User: The target is an HMA domain-containing protein from the Parcubacteria group.

Target sequence: MAIIKKKYNVEGMHCGACATGIQMYLSNTDGVKNVSVDYNSKKAEVEYDDAKISDEGIAKAVSELGYTIKPE

Starting nanobody, numbered sequentially along the chain: QVQLQESGGGLVQAGGSLRLSCAASGFTSSIYFDGWYRQAPGKEREFVAWIILRDITVYADSVKGRFTISRDNAKNTVYLQMNSLKPEDTAVYYCARLEFRDGIAYQYWGQGTQVTVSS

The two are predicted to dock like this:
Amino acid sequence: MAIIKKKYNVEGMHCGACATGIQMYLSNTDGVKNVSVDYNSKKAEVEYDDAKISDEGIAKAVSELGYTIKPE
Amino acid sequence: QVQLQESGGGLVQAGGSLRLSCAASGFTSSIYFDGWYRQAPGKEREFVAWIILRDITVYADSVKGRFTISRDNAKNTVYLQMNSLKPEDTAVYYCARLEFRDGIAYQYWGQGTQVTVSS
């Protein structure tokens, strides 16, 4: 088990509500400890438990809302 | 035409219960969060509860343990069960939907329903 803190680029956001939605969903996804999503910079920072979720899992969750997230 | 319509508000004594309903119609996306906000006179609208994907629920600290949000997908209706009501819960309660469509998030509001809690 390791707690990973990683930065991502977020694509497809057109308003601040997009960032709020991604942040709300990821913050409540199993394995995710902390999330910040910044609409203006199109960046996210995610802290997660790598025994419970991976980059692919985070990307899958974000894609369920219709957005794309990729490691920096 | 999309619509969120609240119902179930009214006057209730402190310690009592009410259940609010919010019926949604006209929406085309299956990806959305539903929730409740409230606004007391002279105050800003404040968050109460959300029900998001996979029926995950999120509550404001002031209502945890007293309020429960739930959803009936067959009726496209979200509910707010309010127990142990206090005078400070008096407000207009607004249903809200954040609908995700084509990579955009759209915020919708209902007209509001009045809840008045008397001592």
């Amino acid at each position: 088990m390791a707690i990973i803190k990683k930065k991502y680029n977020v694509e497809g956001m057109h308003c601040g509500a997009c960032a709020t939605g991604i942040q709300m969903y990821l913050s409540n996804t199993d394995g995710v400890k902390n999330v910040s999503v910044d609409y203006n910079s199109k960046k996210a920072e995610v802290e997660y438990d790598d025994a419970k979720i991976s980059d692919e899992g985070i990307a899958k969750a974000v894609s369920e809302l219709g957005y794309t997230i990729k490691p920096e | 035409q999309v619509q969120l319509q609240e119902s179930g508000g009214g006057l209730v004594q402190a310690g009592g219960s009410l259940r609010l309903s919010c019926a949604a119609s006209g929406f085309t996306s299956s990806i959305y969060f539903d929730g409740w906000y409230r606004q007391a006179p002279g105050k800003e609208r404040e968050f109460v509860a959300w029900i998001i994907l996979r029926d995950i629920t999120v509550y404001a600290d002031s209502v945890k343990g007293r309020f429960t949000i739930s959803r009936d997908n067959a009726k496209n209706t979200v509910y707010l069960q309010m127990n142990s009501l206090k005078p400070e819960d008096t407000a207009v309660y607004y249903c809200a939907r954040l609908e995700f469509r084509d990579g955009i998030a759209y915020q919708y509001w209902g007209q509001g329903t009045q809840v008045t809690v008397s001592s």

Expert: All structures and binding outcomes here are computed predictions, not measurements.

User: In the first round, would Leu53→Lys make the binder hold the target more firmly?

Expert: No, less firmly, the prediction says. Leu53, in binder loop CDR2, rests against target Tyr25 and Leu65. Lysine adds a hydrogen bond to Tyr25 and a salt bridge with target Glu64, but leaves Leu65, while binder Arg54 loses those same two bonds. Lysine apparently gives up a hydrophobic contact merely to take over its neighbor's partners.

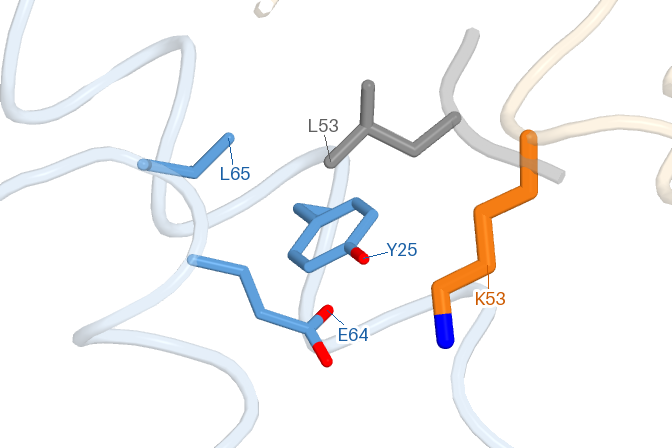
Leu53→Lys, with the old side chain gray, the new one orange, and target Tyr25, Glu64 and Leu65 blue. Here and below, any dashes link polar atoms that lie close in one sampled model; the discussion ignores those that don't recur across predictions.

User: Is Phe100→Tyr likely to hurt the interaction?

Expert: Yes, it is predicted to hurt badly. Phe100, in CDR3, lies against target Gly21, Leu65 and Tyr67, and with tyrosine no reliable binding arrangement emerges. The added hydroxyl may be hard to accommodate on this largely nonpolar patch.

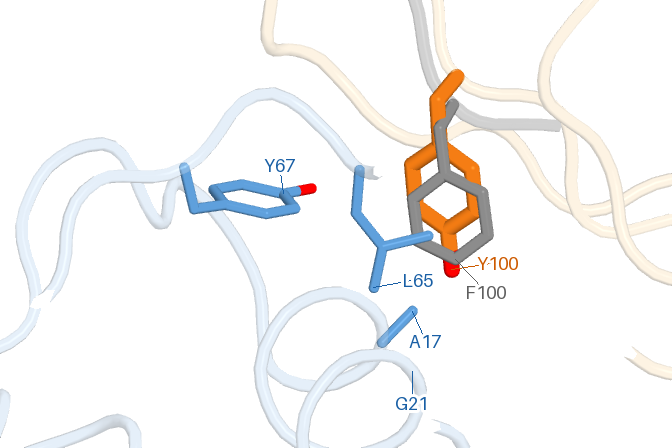
Phe100→Tyr, overlaid on the earlier design's pose, with target Ala17, Gly21, Leu65 and Tyr67.

User: Would the Leu98→Thr variant bind less well than the best design so far?

Expert: Yes, it is expected to bind far less well. Leu98 only grazes target Ala17 and Gly21, yet the variant cannot be placed with confidence. Such light contacts don't explain the loss; perhaps leucine supports the shape of CDR3.

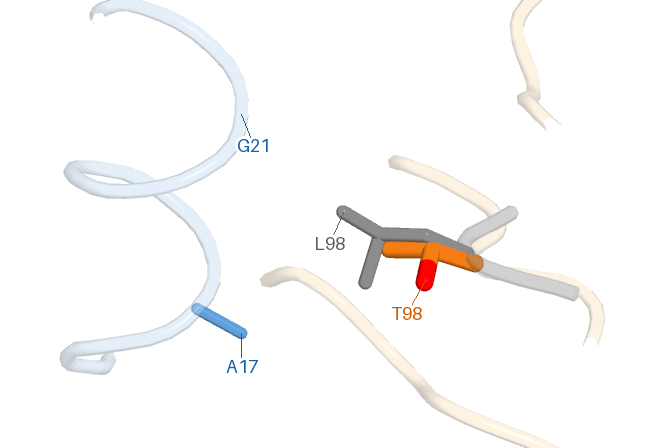
Leu98→Thr, overlaid on the earlier design's pose, with target Ala17 and Gly21.

User: Is Leu53→Asn likely to make the binder stickier?

Expert: No, far less sticky, by prediction. Leucine's contacts with target Tyr25 and Leu65 give way to an uncertain pose. Position 53 seems to need nonpolar bulk, which lysine's long chain partly supplies and short, polar asparagine does not.

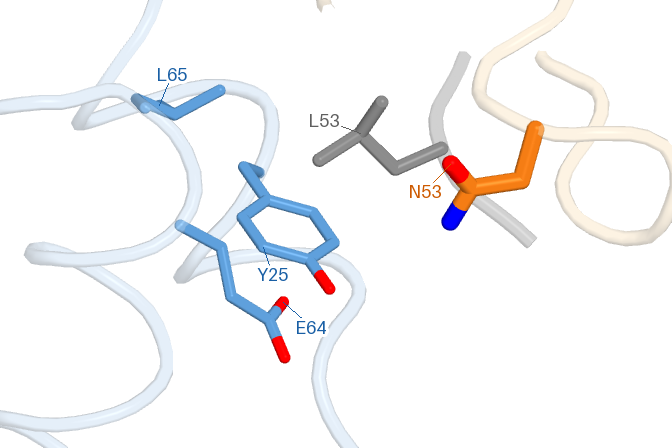
Leu53→Asn, overlaid on the earlier design's pose, with target Tyr25, Glu64 and Leu65.

User: After Ile31→Lys, does the binder bind more or less avidly?

Expert: Apparently neither; predicted binding looks unchanged, so isoleucine stays. Ile31, in CDR1, touches target Leu65. Lysine keeps that contact, plausibly through its hydrocarbon stem, and also reaches target Glu64 without evident benefit.

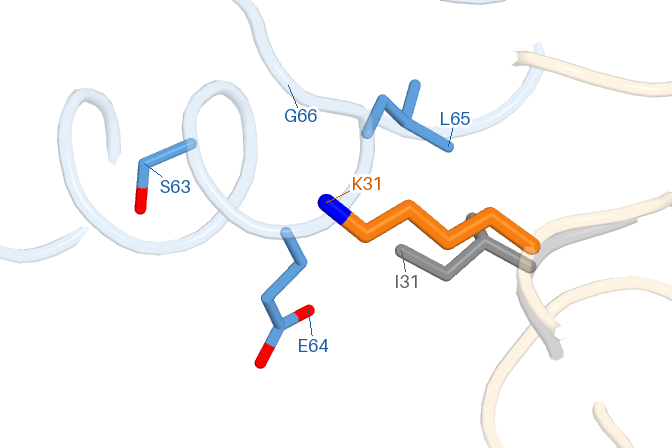
Ile31→Lys beside target Ser63, Glu64, Leu65 and Gly66.

User: With Gln107→Phe, would the binder hold on more firmly?

Expert: Yes, more firmly in the prediction, making this the best design so far. Neither side chain at this CDR3 position touches the target consistently, so the contacts don't explain the gain.

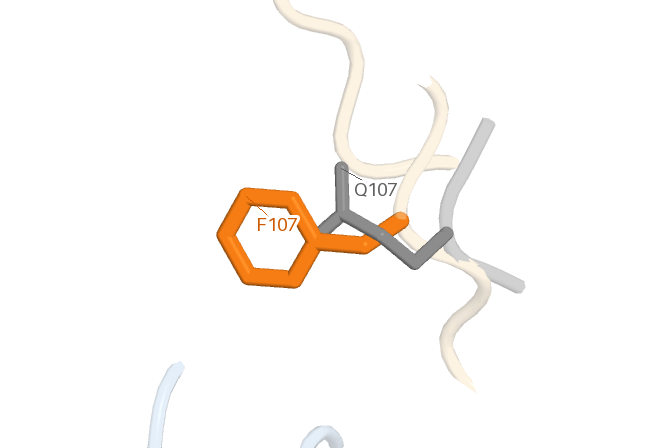
Gln107→Phe, with no target residue near enough to draw.

User: On that background, is Phe33→Val likely to hurt?

Expert: Yes, the predicted damage is large. Phe33, in CDR1, spans target Gly21, Met24, Tyr25 and Leu65, whereas the valine variant finds no dependable pose. Valine is probably too small to cover this helical surface, where glycine leaves room for a ring.

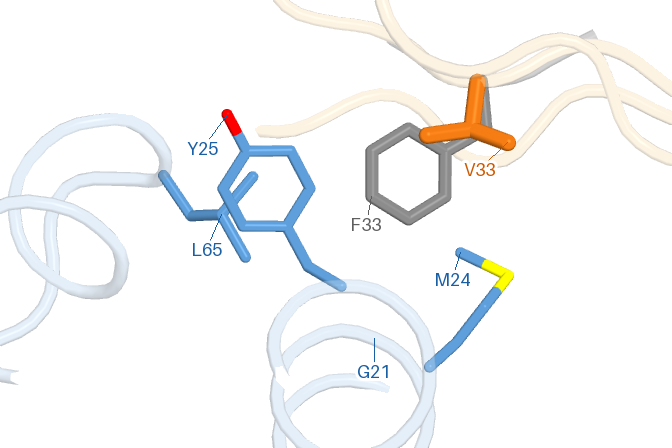
Phe33→Val beside target Gly21, Met24, Tyr25 and Leu65.

User: Would the Ile52→Leu variant bind less well than the best design so far?

Expert: No, it is predicted to bind better, and the edit carries forward. In CDR2, isoleucine meets only target Tyr25, while leucine also reaches Met24 and Asn28. Moving the side chain's branch outward seems to improve the fit along this helix, although binder Ile104 loses its packing against target Cys15.

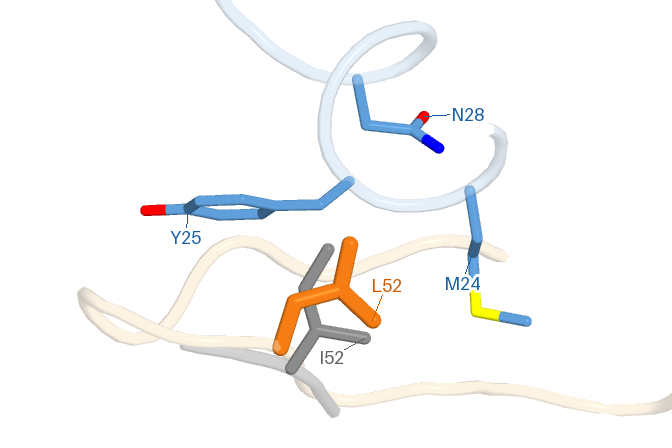
Ile52→Leu beside target Met24, Tyr25 and Asn28.

User: Is Ile31→Val likely to make the binder stickier?

Expert: No, computed binding is about the same, and the edit is dropped. Valine touches target Leu65 just as isoleucine does. Together with the lysine round, this suggests a tolerant position.

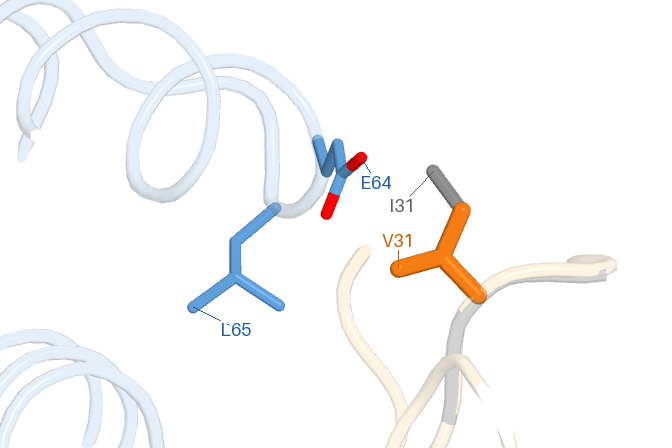
Ile31→Val beside target Glu64 and Leu65.

User: After Gly103→Gln, is binding more or less avid?

Expert: Neither, going by the prediction, so glycine remains. Gly103, in CDR3, forms a backbone-to-backbone hydrogen bond with target His14. Glutamine touches target Gly12 and hydrogen-bonds to His14 and the backbone of Gly66. These extra contacts may only repay the cost of shedding water and ordering a flexible side chain.

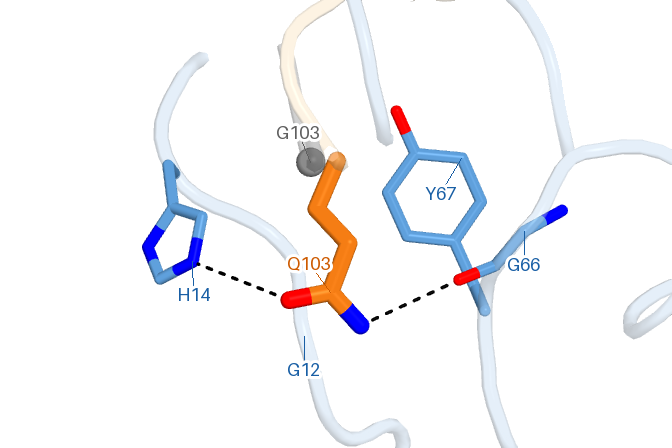
Gly103→Gln beside target Gly12, His14, Gly66 and Tyr67.

User: Would Arg54→Gly give the binder a firmer hold?

Expert: No, a weaker hold is predicted. Arg54, in CDR2, forms a salt bridge with target Glu64, though it also sits near the positive charge of target Lys60. Glycine makes no lasting contact. The bridge may outweigh the repulsion, and glycine may also loosen the loop.

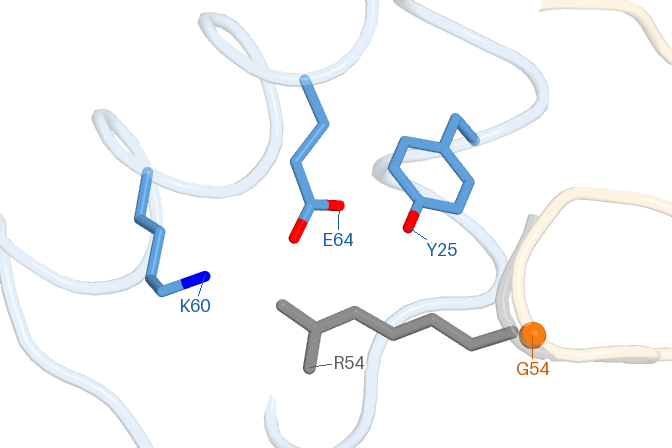
Arg54→Gly beside target Tyr25, Lys60 and Glu64.

User: Is Ile104→Phe likely to hurt the interaction?

Expert: No, it is expected to help, and this becomes the best design so far. Ile104, in CDR3, only brushes target His14, Cys15, Cys18 and Tyr67. Phenylalanine settles against His14 and Cys15, and binder Phe107 now meets target Ala17. The broad ring probably covers this target loop better.

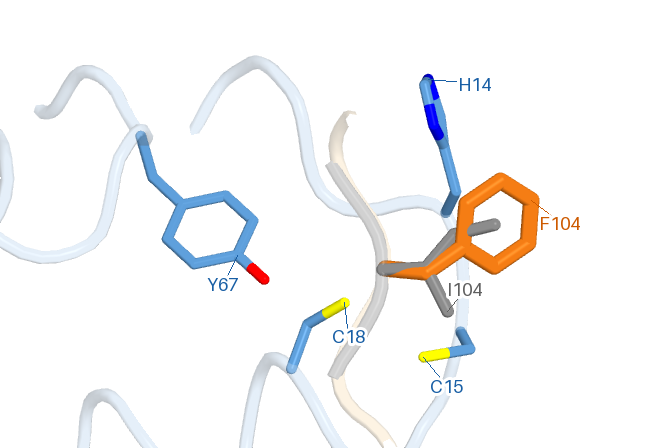
Ile104→Phe beside target His14, Cys15, Cys18 and Tyr67.

User: Would the Ile56→Asn variant bind less well than that design?

Expert: No, about as well in the prediction, and isoleucine is retained. Ile56, in CDR2, skims target Tyr25 and Asn28, while asparagine hydrogen-bonds to the backbone of Asn28. Trading marginal packing for a polar bond appears to be an even exchange.

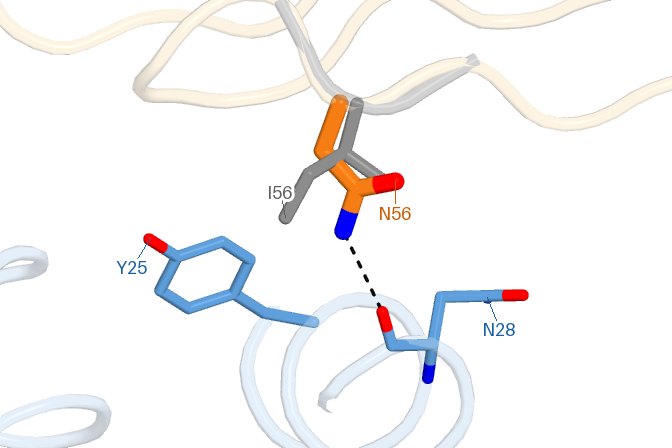
Ile56→Asn beside target Tyr25 and Asn28.

User: Is Ala105→Pro likely to make the binder stickier?

Expert: No, it is predicted to be much less sticky. Ala105 nestles against target Ala17 and Cys18, and proline adds Cys15. Elsewhere, binder Ile56 gains contact with target Asn28, and binder Gly103 swaps its backbone pairing with target His14 for a bond to Tyr67. However, binder Phe33 loses target Gly21, and binder Phe107 loses Ala17. Proline's rigid backbone may reshape CDR3 and shift the wider interface.

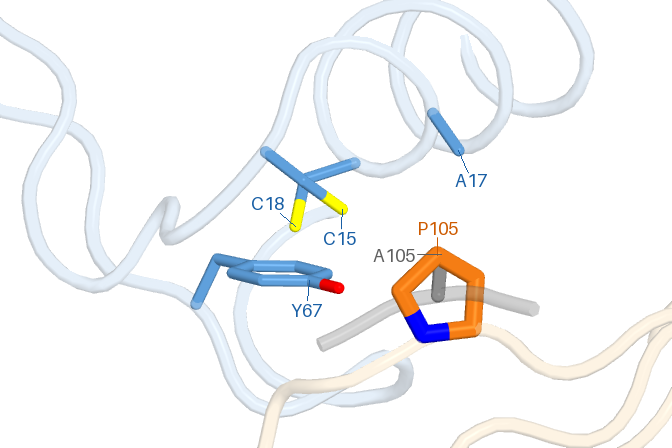
Ala105→Pro beside target Cys15, Ala17, Cys18 and Tyr67.

User: After Phe100→Trp, does the binder bind more or less avidly?

Expert: Far less avidly, the prediction suggests. Tryptophan keeps the contacts with target Gly21, Leu65 and Tyr67 and adds a hydrogen bond to Tyr67, but binder Gly103 loses its backbone pairing with target His14. The larger ring may push CDR3 out of place.

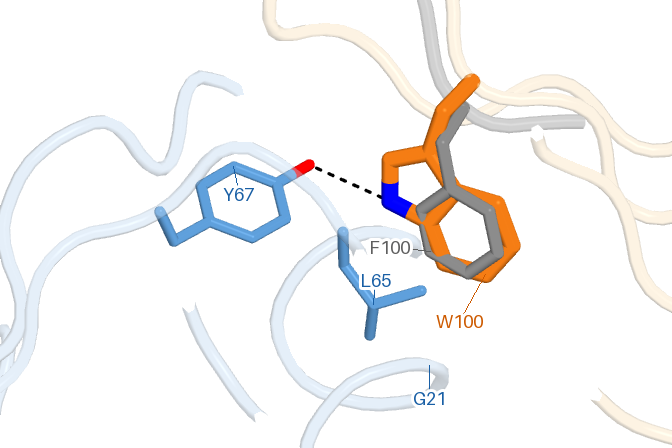
Phe100→Trp beside target Gly21, Leu65 and Tyr67.

User: With Phe100→Met, would the binder hold on more firmly?

Expert: No, much less firmly, as modelled. Methionine still meets target Gly21, Leu65 and Tyr67, so the contacts alone don't explain it. Considering tyrosine and tryptophan too, the site seems to need a flat, nonpolar ring of phenylalanine's size.

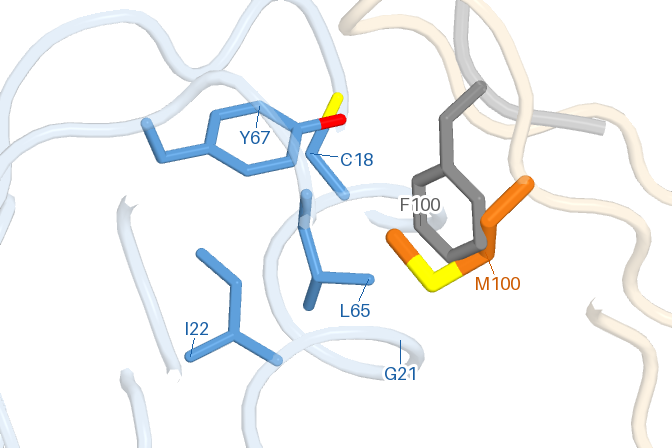
Phe100→Met beside target Cys18, Gly21, Ile22, Leu65 and Tyr67.

User: Which design is best overall?

Expert: The one carrying Ile52→Leu/Ile104→Phe/Gln107→Phe. It is predicted to bind far better than the start, with a confidently modelled interface.

Its sequence: QVQLQESGGGLVQAGGSLRLSCAASGFTSSIYFDGWYRQAPGKEREFVAWILLRDITVYADSVKGRFTISRDNAKNTVYLQMNSLKPEDTAVYYCARLEFRDGFAYFYWGQGTQVTVSS

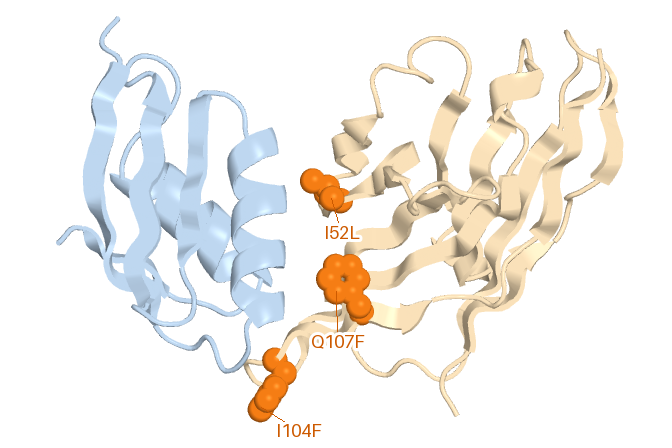
The whole final complex, with the target pale blue, the binder pale orange, and the side chains that differ from the start as orange spheres.

User: What does this target want from a binder?

Expert: The predictions favor closely fitted hydrophobic side chains over the target's helices. Binder Phe33 and Phe100 both cover target Gly21 and Leu65, while binder Trp50, Leu52 and Leu53 extend that cover across target Met24 and Tyr25. Binder Arg54 supplies a positive charge for target Glu64.

Around the target's His14 loop and adjoining helix, they favor a binder with an aromatic ring at 104, alanine over proline at 105, and a hydrogen bond from 103 to His14. Binder Leu98 and Phe107 seem to matter more than their contacts suggest, whereas positions 31, 56 and 103 tolerate the replacements tried.

The predictions argue against polar side chains at binder positions 53 and 98, shrinking Phe33 or Arg54, and even similar substitutes for Phe100. An added hydrogen bond or salt bridge appears to be worth little here if it displaces an existing one.